The target is a bacterial CHY-type domain-containing protein: MTSQINGLLVDDQSRCQHYHSPLDIVALKCFECQKYYACYQCHDILEKHSFRAYPCQLKQDKVLICGVCRHEMTIEEYQDVEACPNCHSAFNPACSKHYDIYFEK

The starting binder is a nanobody: QVQLQESGGGLVQAGGSLRLSCAASGSLSSLNAMGWYRQAPGKEREFVAGITSFDGTVYADSVKGRFTISRDNAKNTVYLQMNSLKPEDTAVYYCAVILPDKRSYRLHDEDDYDYWGQGTQVTVSS

Folding the sequences together gives this model.
């Protein structure tokens, strides 16, 4: 079964109204609702609660999903790569600027 | 500037249906989102349903499965189809919109809505 990506999506590969370059293909899990969103802004538009950063201490949890192939990753797996390890689609390197929104140390 | 006019309210027996309309003086295709709120006497205004410019829909838990929000850009109108109505649904229903100049907004935060209609009364008798 394929995990659902939520958001104000512009395609089926996790690009949304806020981030839709060719490399914007990663969705992230909110710690509170445990759902994948294309970005924190999409989450906050649609949900009653604010996006909750995922604790880095939960090293076995899948927290990111590739929008192209639906391969899921832990935080450490995602931070070690520049492209999806399953389908090789490149990730946006500028996403590291938002790590403090998505991950809690 | 956007002006909103609700219609379609009225008196209905429990289990019945109503369809609310919200006509806008302007293009709906340029809005970030539209929402319906309601206020019962003595209660705070509460979120009912919202629809985004990408047709994402969100519903309050109390109306899920009974209410459907939709829009028709050709008529500059948003709709709320209300089925299986209960006396607890009795309220004034307000339409509201979020303009496209907001980059960050929340459908559940009434302070993020830029324009509001005057409201239409819905009364559900037992």
């Amino acid at each position: 079964m394929t995990s659902q990506i939520n958001g104000l999506l512009v395609d089926d590969q996790s690009r949304c109204q806020h981030y839709h370059s060719p490399l914007d293909i990663v969705a992230l899990k909110c710690f509170e609702c445990q759902k994948y969103y294309a970005c924190y802004q999409c989450h906050d538009i649609l949900e009653k609660h604010s996006f909750r950063a995922y604790p880095c201490q939960l090293k076995q949890d899948k927290v990111l999903i590739c929008g192209v192939c639906r391969h899921e990753m832990t935080i450490e797996e995602y931070q070690d790569v520049e492209a999806c390890p399953n389908c090789h689609s490149a990730f946006n390197p500028a996403c590291s600027k938002h790590y403090d929104i998505y991950f809690e140390k | 500037q956007v002006q909103l006019q609700e219609s379609g309210g009225g008196l209905v027996q429990a289990g019945g249906s109503l369809r609310l309309s919200c006509a806008a003086s302007g293009s709906l295709s340029s809005l970030n989102a539209m929402g319906w709120y309601r206020q019962a006497p003595g209660k705070e205004r509460e979120f009912v349903a919202g629809i985004t410019s990408f047709d994402g829909t969100v519903y309050a838990d109390s109306v899920k499965g009974r209410f459907t929000i939709s829009r028709d850009n050709a008529k500059n109108t948003v709709y709320l189809q209300m089925n299986s109505l209960k006396p607890e649904d009795t309220a004034v229903y307000y339409c509201a919109v979020i303009l496209p100049d907001k980059r960050s907004y929340r459908l559940h935060d009434e302070d993020d809505y830029d324009y509001w209609g005057q409201g239409t009364q819905v009364t559900v008798s037992s």

Residues are numbered sequentially along each chain, without an antibody scheme. The site has two parts. The binder's CDR2 loop meets target loop residues Leu8, Val10 and Gln17, along with Leu46. Its CDR3 loop engages the target helix at Asp44 and Ile45 and the following loop, Glu47 to Ser50. All structures and outcomes here come from computation, and none from measurement. Each mutant is built on the best design so far, called the template, and compared with it.

Binder Val58 rests against target Leu46, while binder Leu107 contacts target Ile45 and shares a backbone hydrogen bond with it. What does Val58Met/Leu107Trp do?

Prediction: The mutant scores below the template and has no reliable placement on the target. Both side chains grow, so crowding against the helix is plausible, though either could be responsible.

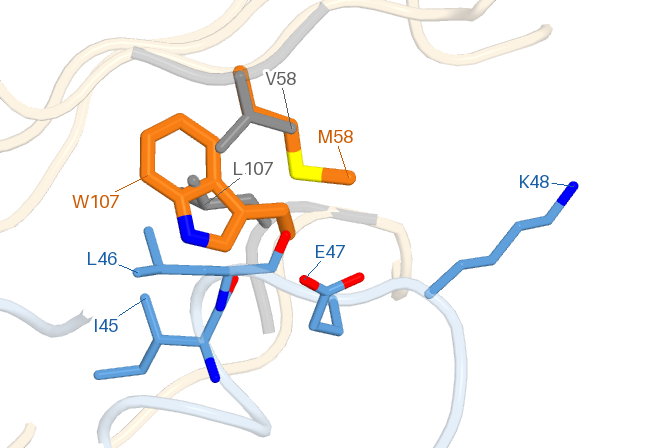
Val58Met/Leu107Trp laid onto the template's pose, with old side chains gray, new ones orange and target Ile45 to Lys48 blue. In every panel, a dashed line is a polar contact in that particular model; the description keeps to bonds found in a majority of the models.

Binder Arg106 forms a salt bridge with target Asp44 and hydrogen bonds to target Ser50 and the His49 backbone. How does Arg106Lys/Leu107Val fare, which also shortens the side chain against target Ile45?

Prediction: The effect is negative, and the binding geometry becomes uncertain. Lysine keeps the charge but lacks arginine's broad array of hydrogen bond donors, and valine has less reach than leucine. Either difference may matter.

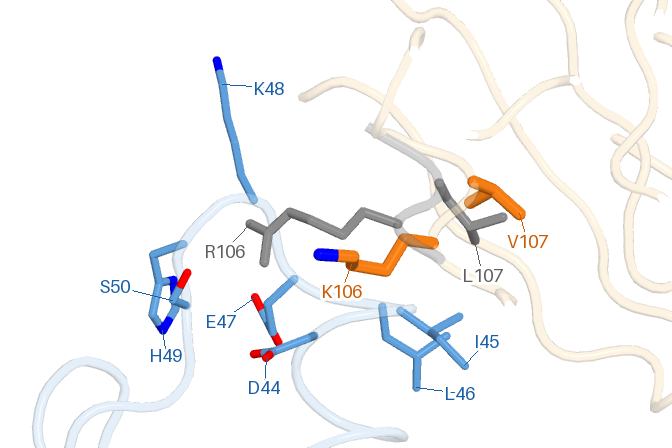
Arg106Lys/Leu107Val overlaid on the template's pose, beside target Asp44 to Ser50.

Binder Arg103 only grazes target Gln41. What follows from Arg103Gln/Arg106Asp, which also changes the partner of target Asp44?

Prediction: The pair is predicted to impair binding, and no dependable pose emerges. An aspartate facing Asp44 would probably be repelled, although that substitution is not tested alone.

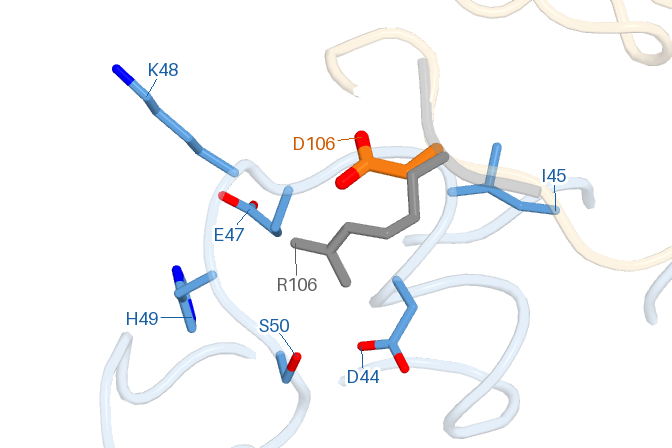
Arg106Asp overlaid on the template's pose, near target Asp44, His49 and Ser50.

Binder Phe54 lies against target Val10 and Gln17, whereas Met34, in CDR1, has no lasting target contact. What about Met34Val/Phe54Tyr?

Prediction: The mutant scores about level with the template, which is retained. Tyr54 keeps both contacts and Val34 makes none, suggesting that the added hydroxyl is simply tolerated.

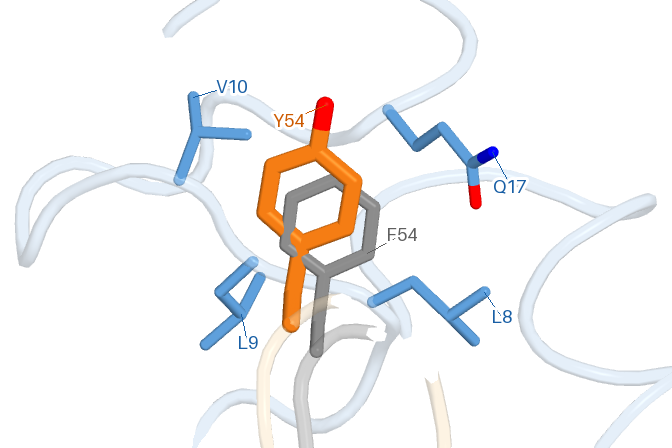
Phe54Tyr with target Leu8, Leu9, Val10 and Gln17.

Binder Gly56 has no steady contact with the target. What happens in Phe54Tyr/Gly56Thr, with the same ring substitution beside target Val10 and Gln17?

Prediction: This mutant scores far above the template and replaces it. Thr56 hydrogen bonds to the backbone of target Gly7 and touches target Leu46, while Tyr54 adds target Leu8 to its contacts. Since tyrosine made little difference alongside Met34Val, threonine is the likelier contributor, offering both a hydroxyl and a methyl group, but the two substitutions may cooperate.

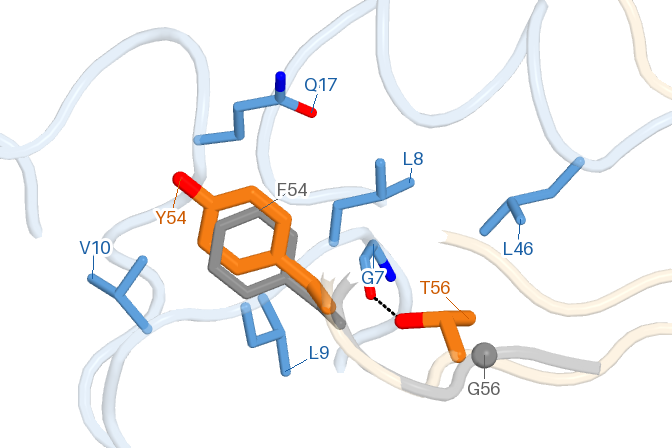
Phe54Tyr/Gly56Thr with target Gly7 to Val10, Gln17 and Leu46.

Binder Val58 and Tyr105 cover target Leu46 and Ile45, respectively. Where does Val58Gly/Tyr105Leu land?

Prediction: It scores far below the template, without a well-defined pose. Removing one side chain and shrinking the other probably uncovers the helix's hydrophobic surface.

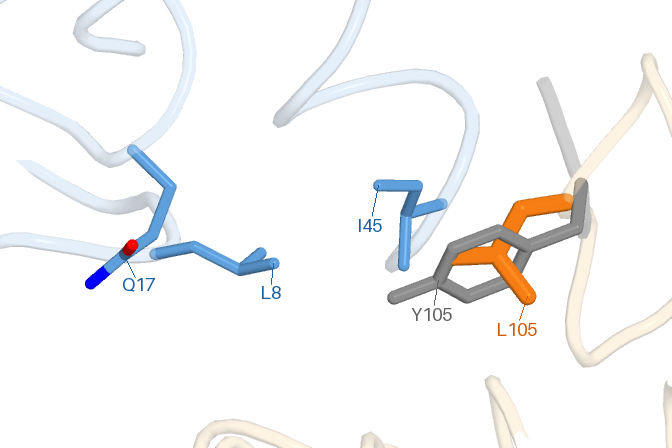
Tyr105Leu with target Leu8, Gln17 and Ile45.

Binder Thr52 sits against target Leu8. What comes of Thr52Gly/Val58Ala, which also trims the valine on target Leu46?

Prediction: The effect is negative. Gly52 loses its contact and Ala58 only brushes Leu46. Elsewhere, binder Ser53 hydrogen bonds to target Gln17, binder Thr56 reaches Leu8, and framework Lys64 approaches the like-charged target Lys35. Lost packing, perhaps with some repulsion, seems to outweigh the new contacts.

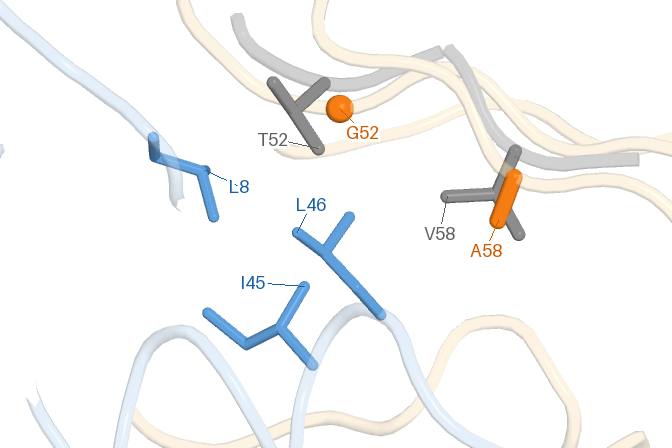
Thr52Gly/Val58Ala with target Leu8, Ile45 and Leu46.

Tyr105Glu/Arg106Lys changes both the binder's ring on target Ile45 and its salt bridge to target Asp44. Which way does it go?

Prediction: It is predicted to impair binding severely, and its contacts cannot be assigned with confidence. A carboxylate is a poor partner for isoleucine, and lysine may not reproduce arginine's hydrogen bonds.

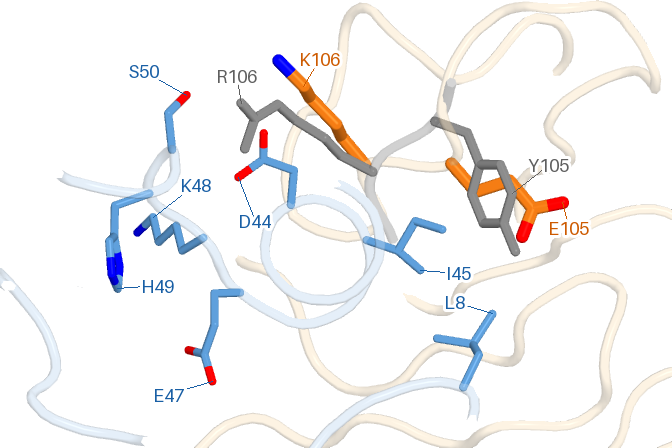
Tyr105Glu/Arg106Lys with target residues including Asp44, Ile45 and Ser50.

In this template, binder His108 lies along target Glu47 and Lys48 and hydrogen bonds to the Leu46 backbone, while binder Arg106 still pairs with target Asp44. What is expected of Arg106Phe/His108Arg?

Prediction: The effect is strongly negative, with no trustworthy placement. Phenylalanine cannot form the salt bridge, and an arginine two positions along apparently does not compensate.

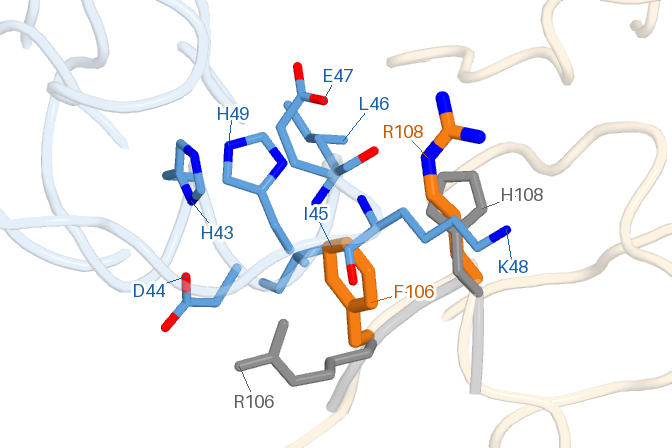
Arg106Phe/His108Arg overlaid on the template's pose, beside target His43 to His49.

Binder Tyr54 touches target Leu8, Val10 and Gln17, and binder Tyr105 touches target Ile45. How does Tyr54Arg/Tyr105Val compare?

Prediction: The mutant scores far below the template, and its pose is unresolved. It puts a charge beside a partly hydrophobic patch and shortens the side chain facing the helix, either of which could be costly.

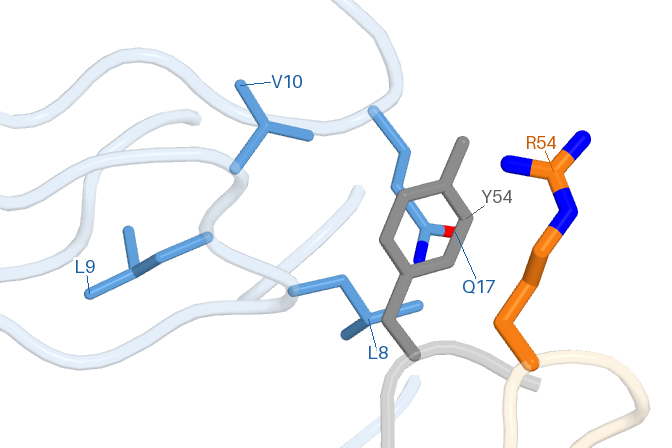
Tyr54Arg with target Leu8, Leu9, Val10 and Gln17.

Tyr54His/Leu107Ile puts a different ring on that same patch and an isomer of leucine beside target Ile45. What is the result?

Prediction: The effect is large and negative. His54 retains only target Gln17. Ile107 keeps the backbone hydrogen bond but loses its packing against Ile45, and binder Arg106 trades its salt bridge for a hydrogen bond to the backbone of target Asp44. Greater polarity at 54 and altered branching at 107 may loosen both parts of the interface.

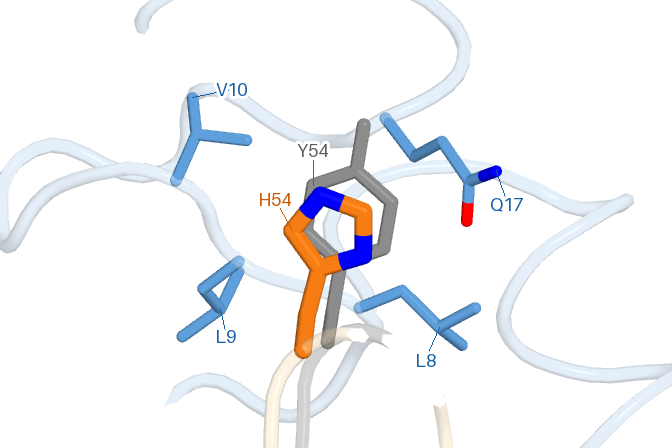
Tyr54His with target Leu8, Leu9, Val10 and Gln17.

Binder Thr56 and Val58 both contact target Leu46, and the threonine also bonds to the backbone of target Gly7. What does Thr56Val/Val58Ala bring?

Prediction: It is predicted to impair binding greatly, leaving no clear pose. Valine resembles threonine in shape but lacks the hydroxyl, which may matter, particularly when position 58 shrinks too.

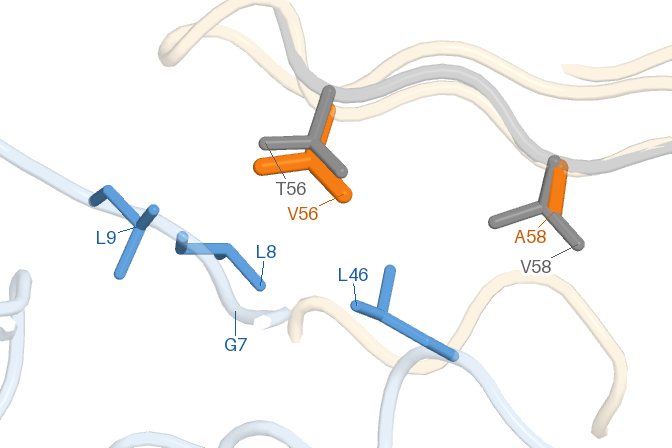
Thr56Val/Val58Ala overlaid on the template's pose, near target Gly7 to Leu9 and Leu46.

And Val58Leu/Leu107Phe, at the binder positions that meet target Leu46 and Ile45?

Prediction: This mutant scores far below the template and cannot be placed reliably. As with Val58Met/Leu107Trp, both residues stay hydrophobic but grow, suggesting limited room at one or both positions.

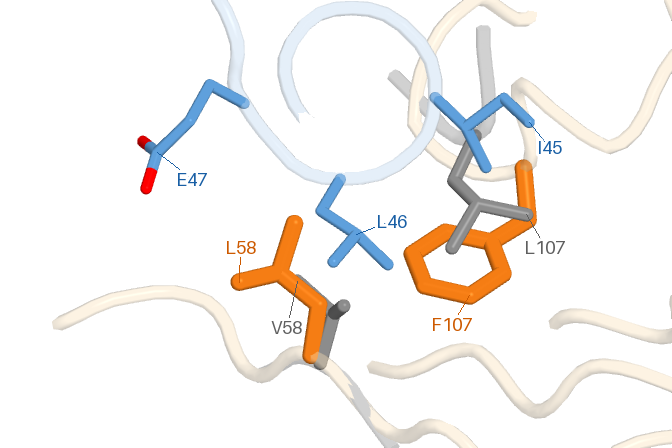
Val58Leu/Leu107Phe overlaid on the template's pose, beside target Ile45, Leu46 and Glu47.

Binder Ser53 has no persistent target contact, while its neighbor Tyr54 spans target Leu8, Val10 and Gln17. How does Ser53Asn/Tyr54Leu fare?

Prediction: The pair is predicted to improve binding, and both substitutions enter the template. Asn53 hydrogen bonds to Gln17, and Leu54 keeps Leu8 and Gln17 while giving up Val10. The longer amide may reach Gln17 more readily than serine does, and in its company a ring at 54 appears unnecessary.

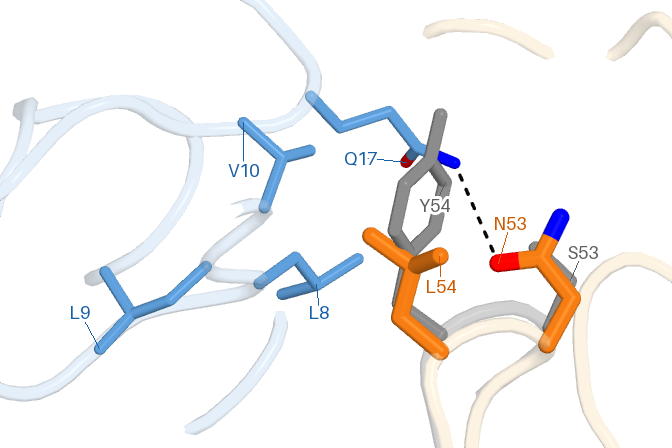
Ser53Asn/Tyr54Leu with target Leu8, Leu9, Val10 and Gln17.

Binder Leu31 and Pro100 make no steady target contacts, whereas Thr52 meets target Leu8. What happens with Leu31Phe/Thr52Val/Pro100Leu?

Prediction: It scores below the template. Val52 still touches Leu8, and the other two substitutions add no contact. Binder Thr56 gains Leu8, but binder Leu54 loses both Leu8 and Gln17 of the target. CDR2 may have shifted, though no single substitution can be blamed.

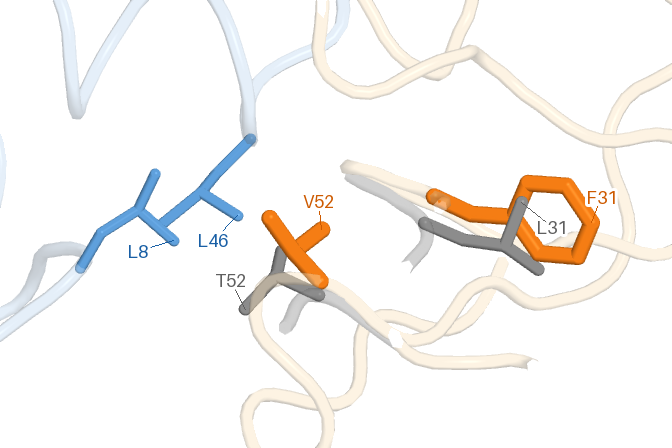
Leu31Phe/Thr52Val with target Leu8 and Leu46.

In the current template, Leu54 contacts target Leu8 and Gln17, and Thr56 steadily contacts only target Leu46. What does Leu54His/Thr56Ser do?

Prediction: The effect is strongly negative. Ser56 hydrogen bonds to the backbone of target Gly7 but loses Leu46, His54 keeps only Gln17, and binder Asn53 loses its hydrogen bond. A polar contact apparently cannot make up for these losses, which include packing on two leucines.

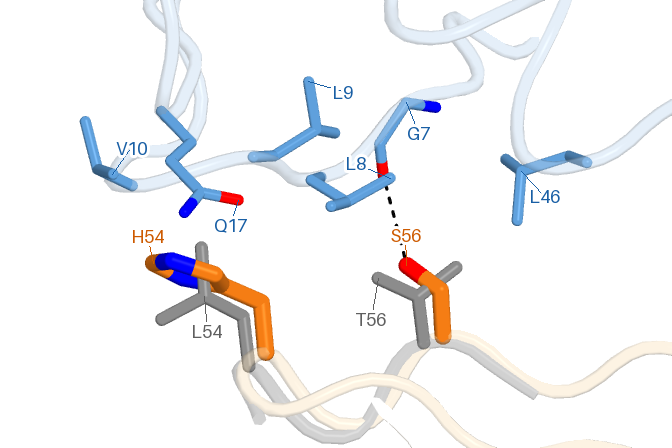
Leu54His/Thr56Ser with target Gly7 to Val10, Gln17 and Leu46.

Neither Met34 nor Pro100 of the binder stays in touch with the target. Where does Met34Val/Pro100Leu land?

Prediction: The effect is about neutral, and the template stands. Neither new residue makes a steady contact, which probably explains the indifference.

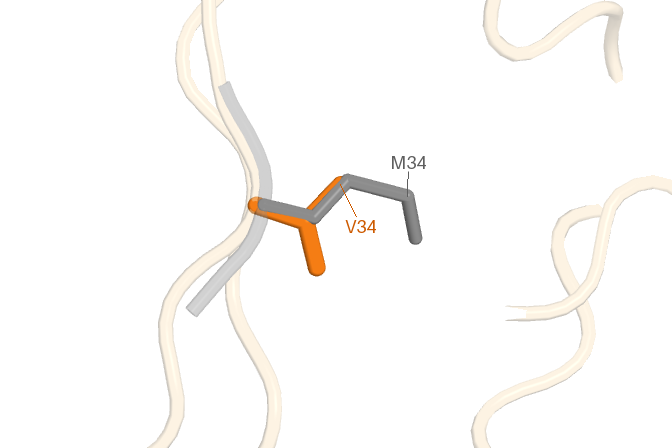
Met34Val, with no target residue near enough to be drawn.

Binder Val58 rests on target Leu46, binder Arg103 skims target His18 and Gln41, and binder Asp112 has no regular contact. What comes of Val58Ala/Arg103Pro/Asp112Ser?

Prediction: The mutant scores above the template and takes its place. Ala58 still contacts Leu46, while Pro103 and Ser112 do not engage the target. Binder Thr56 adds target Leu8, and binder His108 regains its hydrogen bond to the Leu46 backbone. Proline might stiffen CDR3, but the contacts do not reveal which substitution helps. Val58Ala also appears in two lower-scoring mutants, so it is no clear advantage by itself.

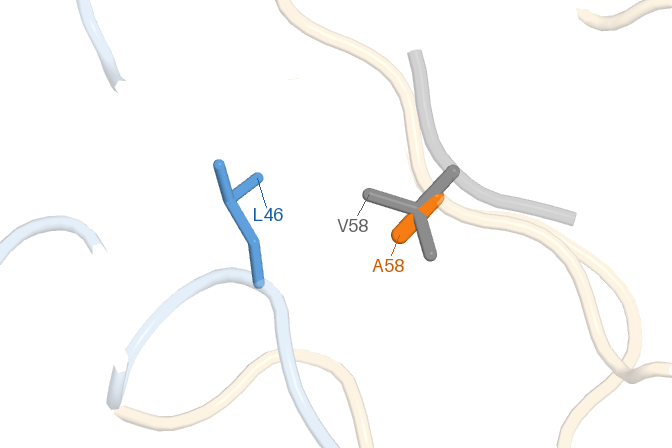
Val58Ala with target Leu46.

This design is the best overall. It carries Ser53Asn/Phe54Leu/Gly56Thr/Val58Ala/Arg103Pro/Asp112Ser, scores far above the starting nanobody and has a confidently predicted interface, although binder Lys64 lies near the like-charged target Lys35.

Its sequence is: QVQLQESGGGLVQAGGSLRLSCAASGSLSSLNAMGWYRQAPGKEREFVAGITNLDTTAYADSVKGRFTISRDNAKNTVYLQMNSLKPEDTAVYYCAVILPDKPSYRLHDEDSYDYWGQGTQVTVSS

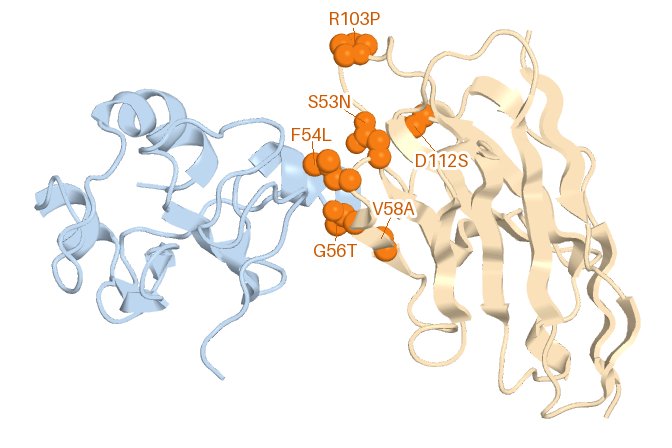
The final complex, with the target pale blue, the binder pale orange and side chains that differ from the start as orange spheres.

What, then, does this target want from a binder? In CDR3, the predictions favor keeping four residues together: aromatic Tyr105 and aliphatic Leu107 against target Ile45, Arg106 for target Asp44 and Ser50, and His108 along target Leu46 to Lys48. Every mutant that alters this stretch scores lower, although each carries two substitutions.

In CDR2, they favor modest side chains that combine packing with hydrogen bonding: threonine at 52 against target Leu8, an amide at 53 for target Gln17, leucine at 54 for both, and threonine at 56 between target Leu8 and Leu46. Phenylalanine and tyrosine are also accommodated at 54. Position 58 suits a small hydrophobic residue on Leu46, either valine or, in some settings, alanine.

The predictions argue against histidine or arginine at binder position 54, stripping 52 or 58 down to glycine, enlarging 58 and 107 together, and placing acidic side chains opposite target Asp44 and Ile45.